# Shaping a minibinder for a bacterial DUF2442 protein

The target is a bacterial protein containing a DUF2442 domain. Its binding site spans several strands and nearby loops, where small nonpolar patches lie among charged side chains.

Target sequence: MPTSTSDLLAARAVDVKVTNDELTVQLEDGRTLAVPLVWYPRLLHGSKRERARWRFIGRGVGIHWPSLDEDISVEGLLAGRRSAESQESLKRWFEARMSARPNKRIQPTARRARRG

The starting binder is a helical miniprotein of 93 residues: QIDLAKEYVVEVELVVFELLYGGAGSSEELRKKVPRKEMAEFMRKVYKLVKRIKNKKDLEKVIKELEDYSKRFSKGMQELTKEVAKELKKLLQ

This is the structural model for those sequences.
């Protein structure tokens, strides 16, 4: 008989940092977990401001980025789970972002190259 | 009692987040069958609705509204929403 009660008491995040290369999460039990940022394309392609705007879900079991509409669970990070978002879904997300930011002086080359 | 609204927000978000994005729990197989877009749209609706919860009666209305909202999605999301509703109803006790 599987017992999952202890699994529901997973570690909680107490701090989050996003750099150009990594997502780093400080855990309540003192551990620091760092994963490659490429695991989460929305974070990878988000602006510095968008990456910095996050909040805890459930007192640290999850992390939500409102401007990127990205949710990451601490339990998932510990299990090595990456984004499961399809390339088609990610492309639509990029297109919606471009429509919401008119009059940019610098053309985002990476976003245009990902249309194919 | 007047601070219960903040506790409902935290607990409702926790329950739904764990069922949609949690680890290898009882809902993992259901999540594999649900498109990510549907989970994101559902979670966005949750973030909006929890702001309205002040008491158990509001929570009952939110649960019903989430069940109705899920009908626009795949059968997989509808089944996952049944688990969401089941867990949220525990907060009424």
């Amino acid at each position: 008989m599987p017992t999952s009660t202890s699994d529901l008491l997973a570690a909680r995040a107490v701090d989050v940092k996003v750099t150009n290369d990594e997502l780093t999460v400080q855990l309540e039990d003192g551990r620091t977990l760092a994963v490659p940022l490429v695991w989460y394309p929305r974070l990878l392609h988000g602006s510095k401001r968008e990456r910095a705007r996050w909040r805890f879900i459930g007192r640290g079991v999850g992390i939500h980025w409102p401007s990127l509409d990205e949710d990451i669970s601490v339990e998932g990070l510990l299990a090595g789970r990456r984004s499961a978002e399809s390339q088609e879904s990610l492309k639509r997300w990029f297109e919606a972002r471009m429509s919401a930011r008119p009059n940019k002086r610098i053309q985002p080359t990476a976003r245009r190259a990902r249309r194919g | 009692q007047i601070d219960l609204a903040k506790e409902y927000v935290v607990e409702v978000e926790l329950v739904v987040f764990e069922l949609l994005y949690g680890g290898a729990g009882s809902s993992e197989e259901l999540r594999k069958k649900v498109p990510r877009k549907e989970m994101a749209e559902f979670m966005r609706k949750v973030y909006k609705l929890v702001k309205r919860i002040k008491n158990k009666k509001d929570l009952e209305k939110v649960i019903k509204e989430l069940e109705d909202y899920s009908k626009r999605f795949s059968k997989g999301m509808q089944e996952l929403t049944k688990e969401v509703a089941k867990e949220l109803k525990k907060l009424l006790q």

Each round makes one or more swaps in the binder and compares the result with the running best, initially the starting design. All structures and binding effects here are computed estimates, which only experiments could confirm.

## Round 1: Glutamate 11 to serine

Swapping glutamate 11 to serine in the binder's first helix is computed to be unfavorable. Glu11 forms a salt bridge with the target's Arg59, which short, uncharged serine cannot reproduce. That loss may be why the variant has no reliably modelled position on the target. The starting design stays.

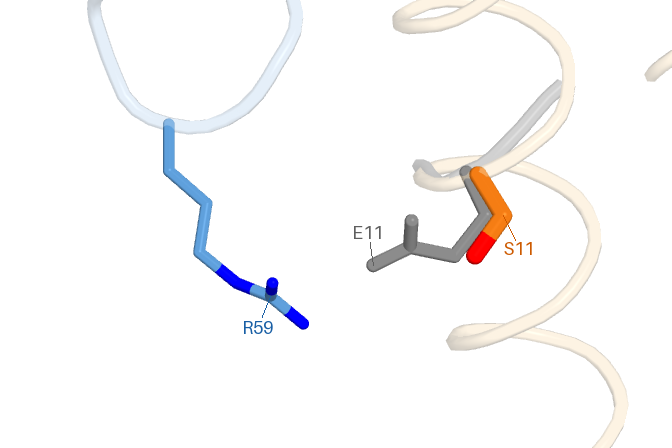
Glutamate 11 (gray) to serine (orange), overlaid on the earlier pose, with target Arg59 in blue. In every panel, a dashed line is a polar contact in that particular model; a bond that most other predictions lack is treated as absent in the text.

## Round 2: Glycine 23 to aspartate

In the loop after the first helix, glycine 23 to aspartate is predicted to be damaging. Gly23 makes a backbone hydrogen bond with the target's Glu75, and after the swap the binder's placement is uncertain. Aspartate may repel that glutamate or restrict a turn that glycine makes easily.

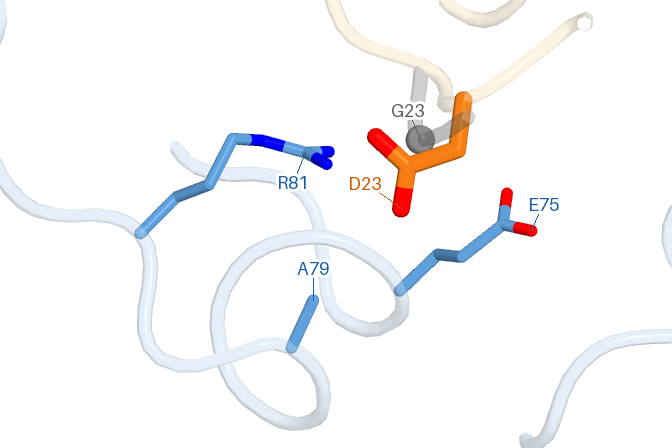
Glycine 23 to aspartate, overlaid on the earlier pose beside target Glu75, Ala79 and Arg81.

## Round 3: Phenylalanine 17 to aspartate

With phenylalanine 17 changed to aspartate, the modelled interaction gets weaker. Phe17 reaches from the first helix to lie against the target's Ile57, Gly62, Asp71 and Ser73. The variant yields no convincing complex, plausibly because it removes a broad ring and puts a negative charge near Asp71.

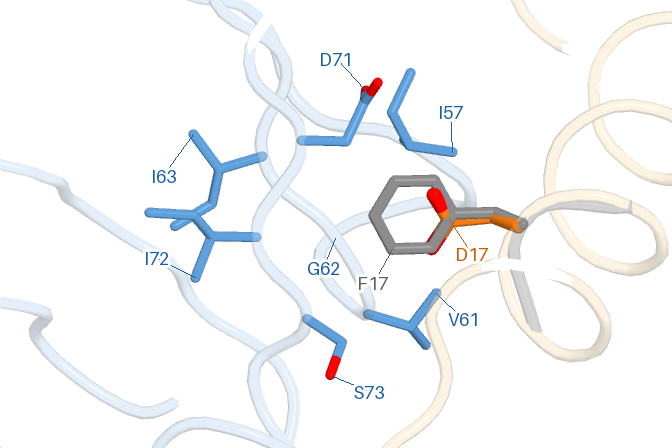
Phenylalanine 17 to aspartate on the earlier pose, among target Ile57, Gly62, Asp71 and Ser73.

## Round 4: Tyrosine 21 to aspartate

Tyrosine 21 to aspartate, near the end of the first helix, is inferior by the score. Tyr21 rests on the target's Asp71 and has a backbone hydrogen bond with Ser73. No dependable arrangement emerges for Asp21, which offers less packing surface and probably repels Asp71.

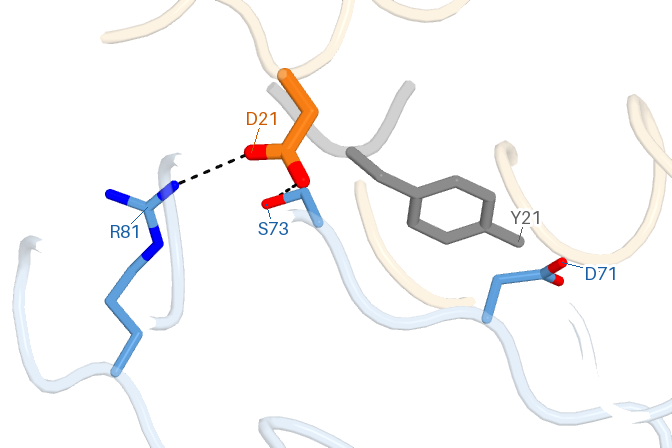
Tyrosine 21 to aspartate, with target Asp71, Ser73 and Arg81.

## Round 5: Swaps at positions 13, 36 and 47

This round combines glutamate 13 to tryptophan in the first helix with arginine 36 to glutamate and tyrosine 47 to phenylalanine in the third. The set is predicted to be deleterious.

In the running best, Glu13 pairs with target Arg55 and touches Ile57, while Arg36 leans on target Ala84. Tyr47 lies against target Ile57 and His64 and hydrogen-bonds to Asp71. The swaps remove both the acid facing Arg55 and the hydroxyl facing Asp71, but the new interface is unresolved and no single swap can be blamed.

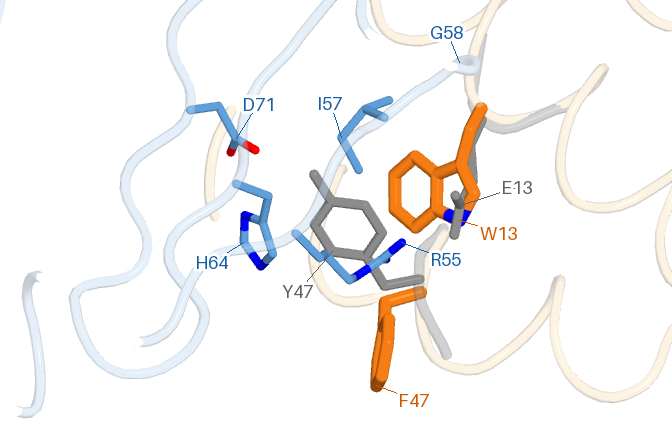
Tyrosine 47 to phenylalanine and glutamate 13 to tryptophan on the earlier pose, with target Arg55, Ile57, His64 and Asp71.

## Round 6: Glutamate 13 to aspartate

Shortening glutamate 13 to aspartate is computed to be unfavorable, and leaves the docking in doubt. The charge is unchanged, so reach is the likely issue: one carbon fewer may make it hard to meet the target's Arg55 while lying along Ile57.

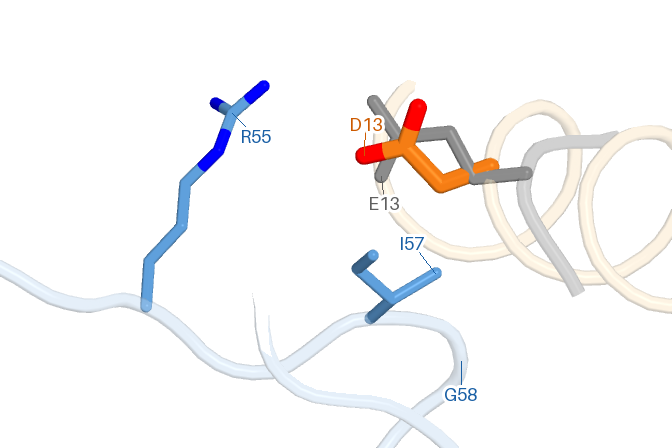
Glutamate 13 to aspartate, with target Arg55, Ile57 and Gly58.

## Round 7: Swaps at positions 21, 44 and 67

Tyrosine 21 to glutamate arrives with arginine 44 to lysine and glutamate 67 to leucine. The modelled interaction gets weaker, with no trustworthy bound structure.

An acid again replaces the ring beside target Asp71. In the third helix, lysine keeps the charge that Arg44 presents to target Asp69, but changes its shape. Glu67, in the fourth helix, has no lasting target contact. Round 4 makes position 21 a suspect, though the effects cannot be separated.

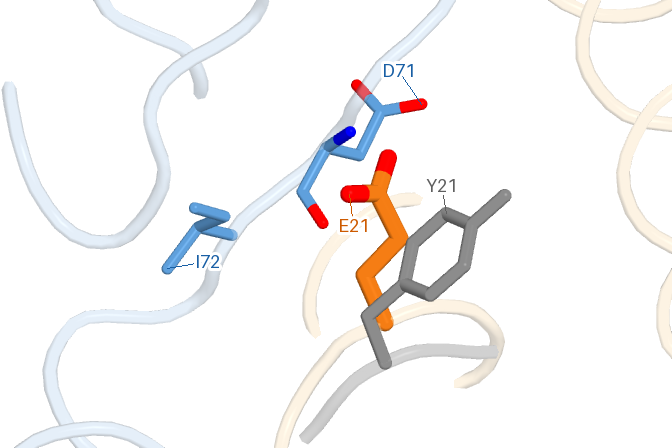
Tyrosine 21 to glutamate on the earlier pose, beside target Asp71 and Ile72.

## Round 8: Phenylalanine 17 to valine

Changing phenylalanine 17 to valine is predicted to be damaging. Valine is nonpolar, but probably too small to span the target surface from Ile57 to Ser73 as the ring does. Its own contacts cannot be assigned with confidence.

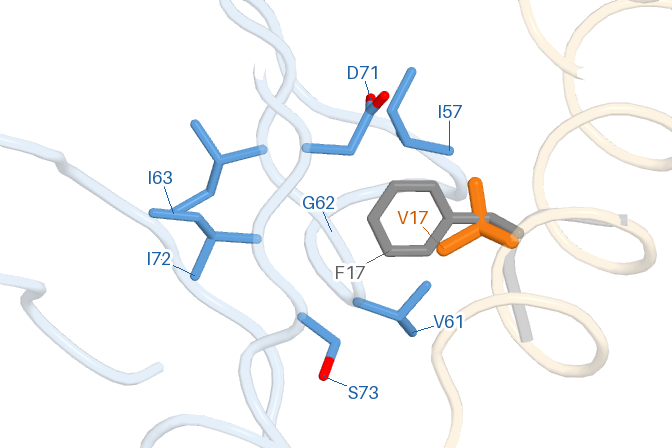
Phenylalanine 17 to valine on the earlier pose, with target Ile57, Gly62 and Ser73.

## Round 9: Phenylalanine 17 to isoleucine

Phenylalanine 17 to isoleucine is inferior by the score, and no clear binding mode appears. Isoleucine adds a carbon to valine but is still branched and compact. The target patch around Gly62 seems to need the ring's shape as well as its nonpolar character.

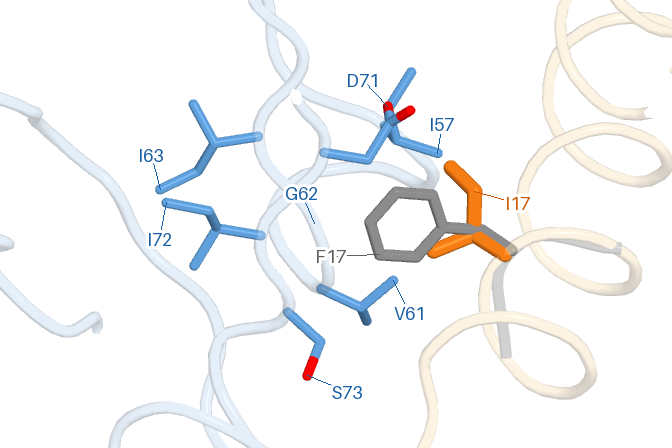
Phenylalanine 17 to isoleucine on the earlier pose, near target Ile57, Gly62 and Ile72.

## Round 10: Leucine 14 to tryptophan

In the first helix, leucine 14 to tryptophan is predicted to be deleterious. Leu14 sits against the target's Gly58, directly on the backbone of a loop. A rigid double ring may crowd that spot, although the variant is placed too uncertainly to show a clash.

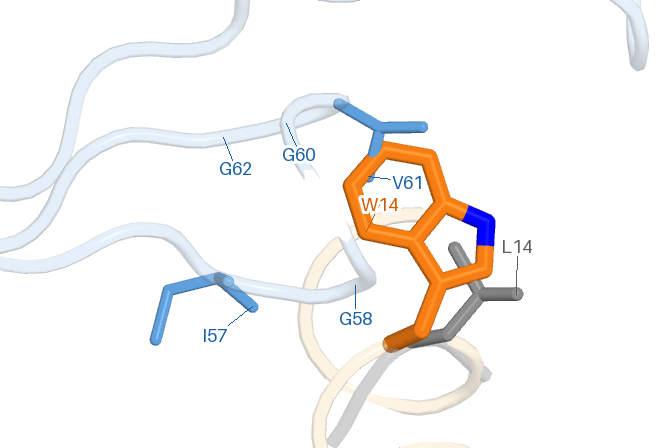
Leucine 14 to tryptophan on the earlier pose, with target Gly58, Gly60 and Val61.

## Round 11: Phenylalanine 17 to tyrosine

Phenylalanine 17 to tyrosine is computed to be unfavorable. The ring survives and gains only a hydroxyl, yet the complex is no longer well defined. The space by the target's Gly62 and Asp71 may lack room or a suitable partner for that polar tip.

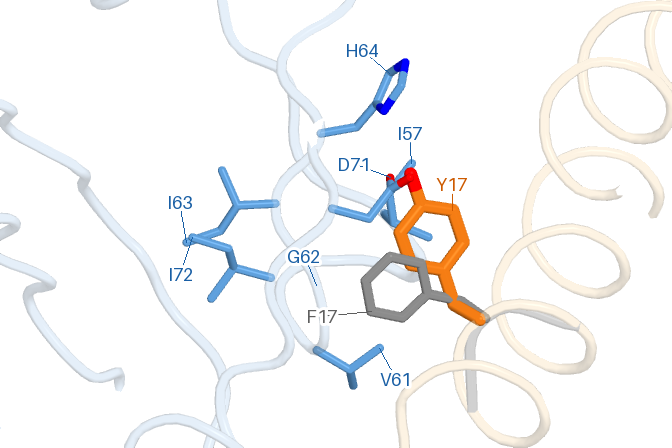
Phenylalanine 17 to tyrosine on the earlier pose, among target Gly62, Ile63, His64 and Asp71.

## Round 12: Valine 10 to threonine

When valine 10 goes to threonine in the first helix, the modelled interaction gets weaker. Val10 only grazes the target's Arg59, yet its similarly sized polar replacement leaves the docking unreliable. The contacts do not explain this. The starting design is still the running best.

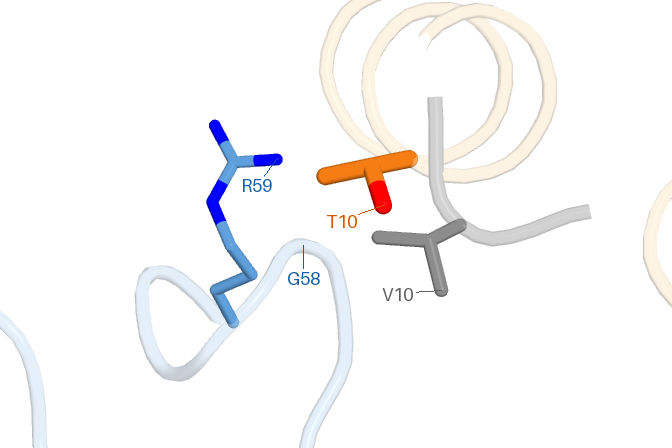
Valine 10 to threonine, beside target Gly58 and Arg59.

## Round 13: Swaps at positions 11, 14 and 18

The first helix takes three swaps: glutamate 11 to serine, leucine 14 to glutamate and glutamate 18 to valine. Together they are predicted to be strongly advantageous.

Ser11 gives up the salt bridge to target Arg59, keeping only a faint contact. Glu14, however, pairs with both Arg59 and Arg12 of the target while resting on Gly58 as leucine did. Val18 settles against target Val61, a nonpolar partner that Glu18 hardly reached.

Ser11 alone was unfavorable in round 1, so its companions plausibly supply the gain by relocating the acid and adding nonpolar contact. Neither is tested alone. All three swaps enter the running best.

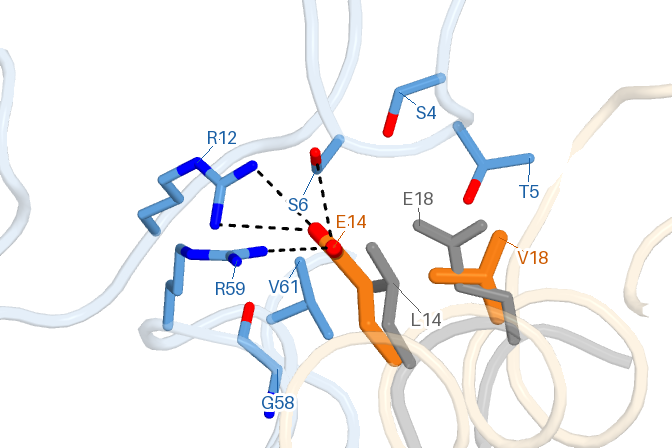
Leucine 14 to glutamate and glutamate 18 to valine, with target Arg12, Gly58, Arg59 and Val61.

## Round 14: Swaps at positions 11, 17 and 28

Serine 11 to threonine, phenylalanine 17 to methionine and glutamate 28 to serine give a design that is inferior by the score.

Thr11 skims target Arg59 as serine does, and position 28, in the second helix, has no stable target contact either way. Met17 keeps most of the ring's target neighbors but loses Ile72. The binder shifts, bringing its Glu13 to target Ile57 and the Gly58 backbone, and its Glu14 to target Val61. Losing the ring may outweigh those gains, though that swap is not isolated. None is kept.

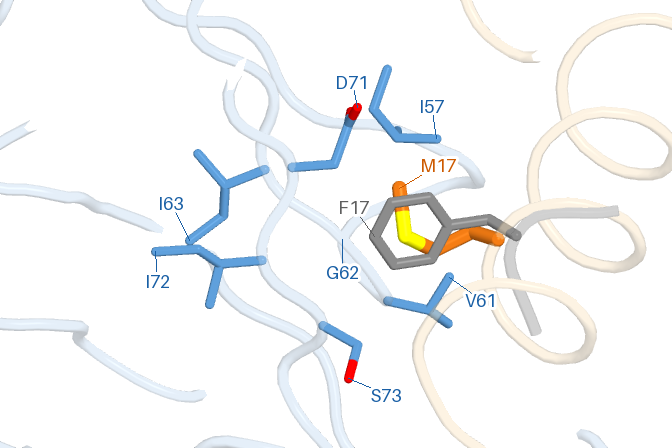
Phenylalanine 17 to methionine, with target Ile57, Val61, Asp71 and Ile72.

## Round 15: Leucine 19 to histidine

Leucine 19 to histidine, in the first helix, is predicted to be highly deleterious. Neither residue holds a contact with the target, but the binder moves and its Arg44 stops packing against target Asp69. The effect looks indirect, perhaps because polar histidine disturbs how the binder's own helices fit together.

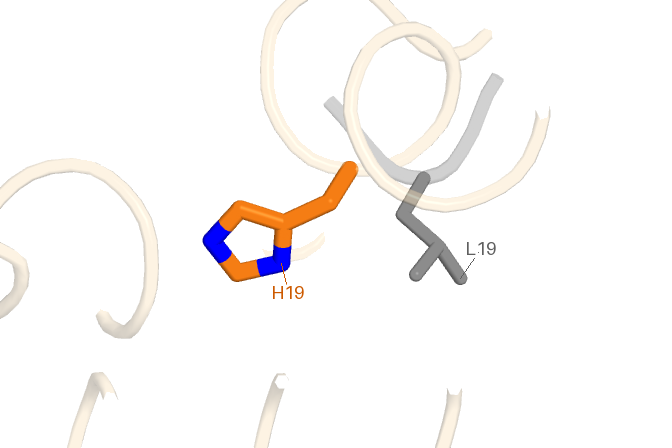
Leucine 19 to histidine, with no target residue near enough to draw.

## Round 16: Swaps at positions 13, 24 and 37

Glutamate 13 to lysine joins alanine 24 to valine and lysine 37 to arginine. The modelled interaction gets much weaker, and no credible docking remains.

Lys13 puts a positive charge where Glu13 paired with target Arg55, a likely but unproven cause. Valine adds bulk where the loop residue Ala24 brushes target Glu75. In the third helix, Lys37 already sits near the like-charged target Arg92, a mismatch that arginine would preserve.

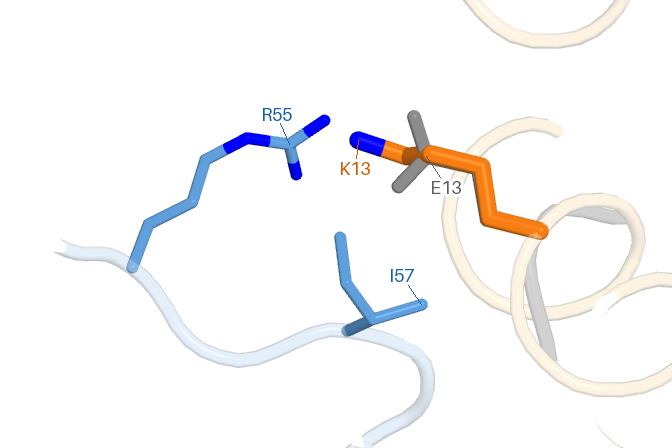
Glutamate 13 to lysine on the earlier pose, beside target Arg55 and Ile57.

## Round 17: Glycine 22 to alanine

Glycine 22 to alanine is computed to be very unfavorable. This loop position goes from lightly touching the target's Glu75 and Arg81 to lightly touching Ser73 and Glu75. The binder's Glu14 gains contact with target Val61, but its Tyr21 loses a backbone hydrogen bond with target Arg81. The loop may need a backbone shape that a methyl group hinders.

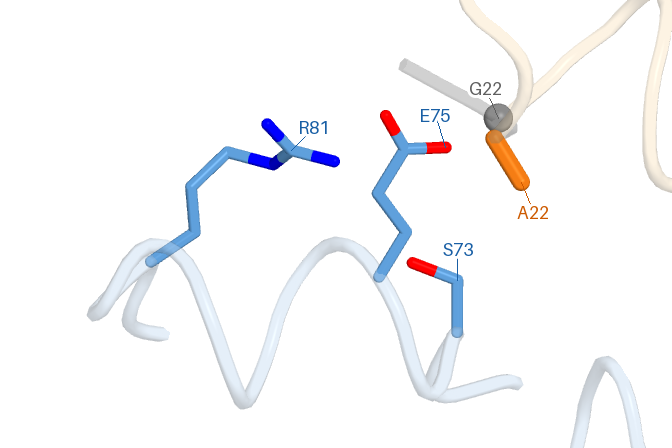
Glycine 22 to alanine, with target Ser73, Glu75 and Arg81.

## Round 18: Alanine 40 to lysine

In the third helix, alanine 40 to lysine is predicted to be beneficial. Ala40 has no persistent target contact, whereas Lys40 forms salt bridges with the target's Asp69 and Asp71 and a hydrogen bond to the Asp69 backbone. A long, positive side chain appears well suited to this acidic stretch of strand. Elsewhere, binder Glu14 gains contact with target Val61, and binder Arg36 with target Glu85. The swap is kept.

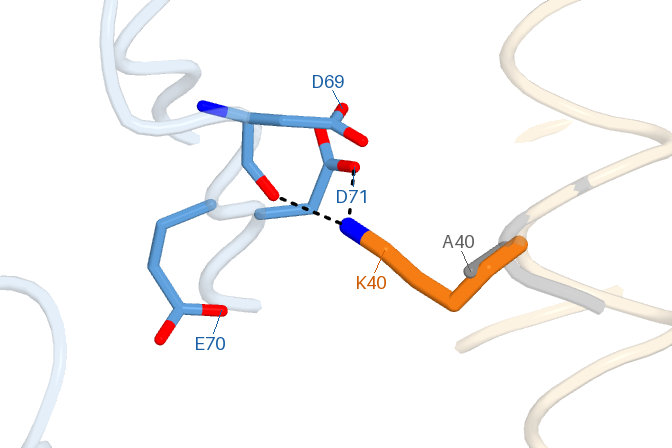
Alanine 40 to lysine, with target Asp69, Glu70 and Asp71.

## The best design

The overall best carries Ser11, Glu14, Val18 and Lys40. It is far superior to the start by the score, and its interface is confidently modelled.

Final sequence: QIDLAKEYVVSVEEVVFVLLYGGAGSSEELRKKVPRKEMKEFMRKVYKLVKRIKNKKDLEKVIKELEDYSKRFSKGMQELTKEVAKELKKLLQ

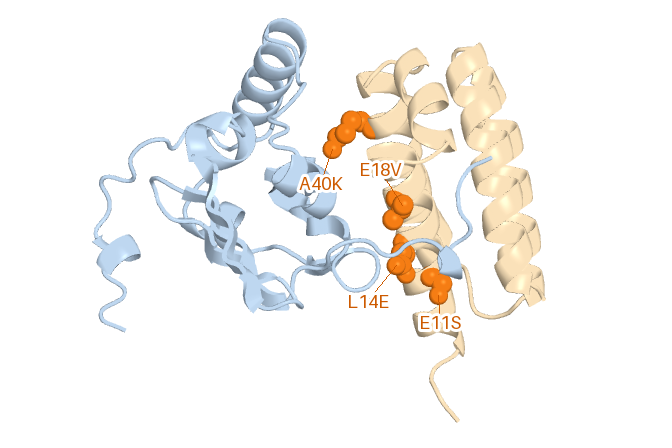
The final complex, with the target pale blue, the binder pale orange and the side chains that differ from the start as orange spheres.

## What this target wants from a binder

The predictions favor a nonpolar center flanked by matched charges. Binder Phe17 covers the target patch around Ile57, Gly62 and Ile72, with binder Val18 alongside on target Leu8 and Val61. The binder's Tyr21 and Tyr47 add rings against target Asp71, and Tyr47 also hydrogen-bonds to it.

On one flank, the favored design offers long acids to the target's arginines: Glu13 to Arg55, Glu14 to Arg12 and Arg59, and Glu7 to Arg59. Binder Ser11 also hydrogen-bonds to Arg59 in the final model. On the other flank, it offers long bases to the target's aspartates: Lys40 to Asp69 and Asp71, and Arg44 to Asp69. Glycine is preferred at binder positions 22 and 23, probably because it supports backbone hydrogen bonds with target Glu75 and Arg81.

Within the binder, the predictions argue against replacing Phe17, even with tyrosine, and against acids at 21 or 23, a shorter acid at 13 or tryptophan at 14. They disfavor removing the acid at 11 on its own. They also favor keeping Val10 and Leu19, which appear to matter despite having little or no contact with the target.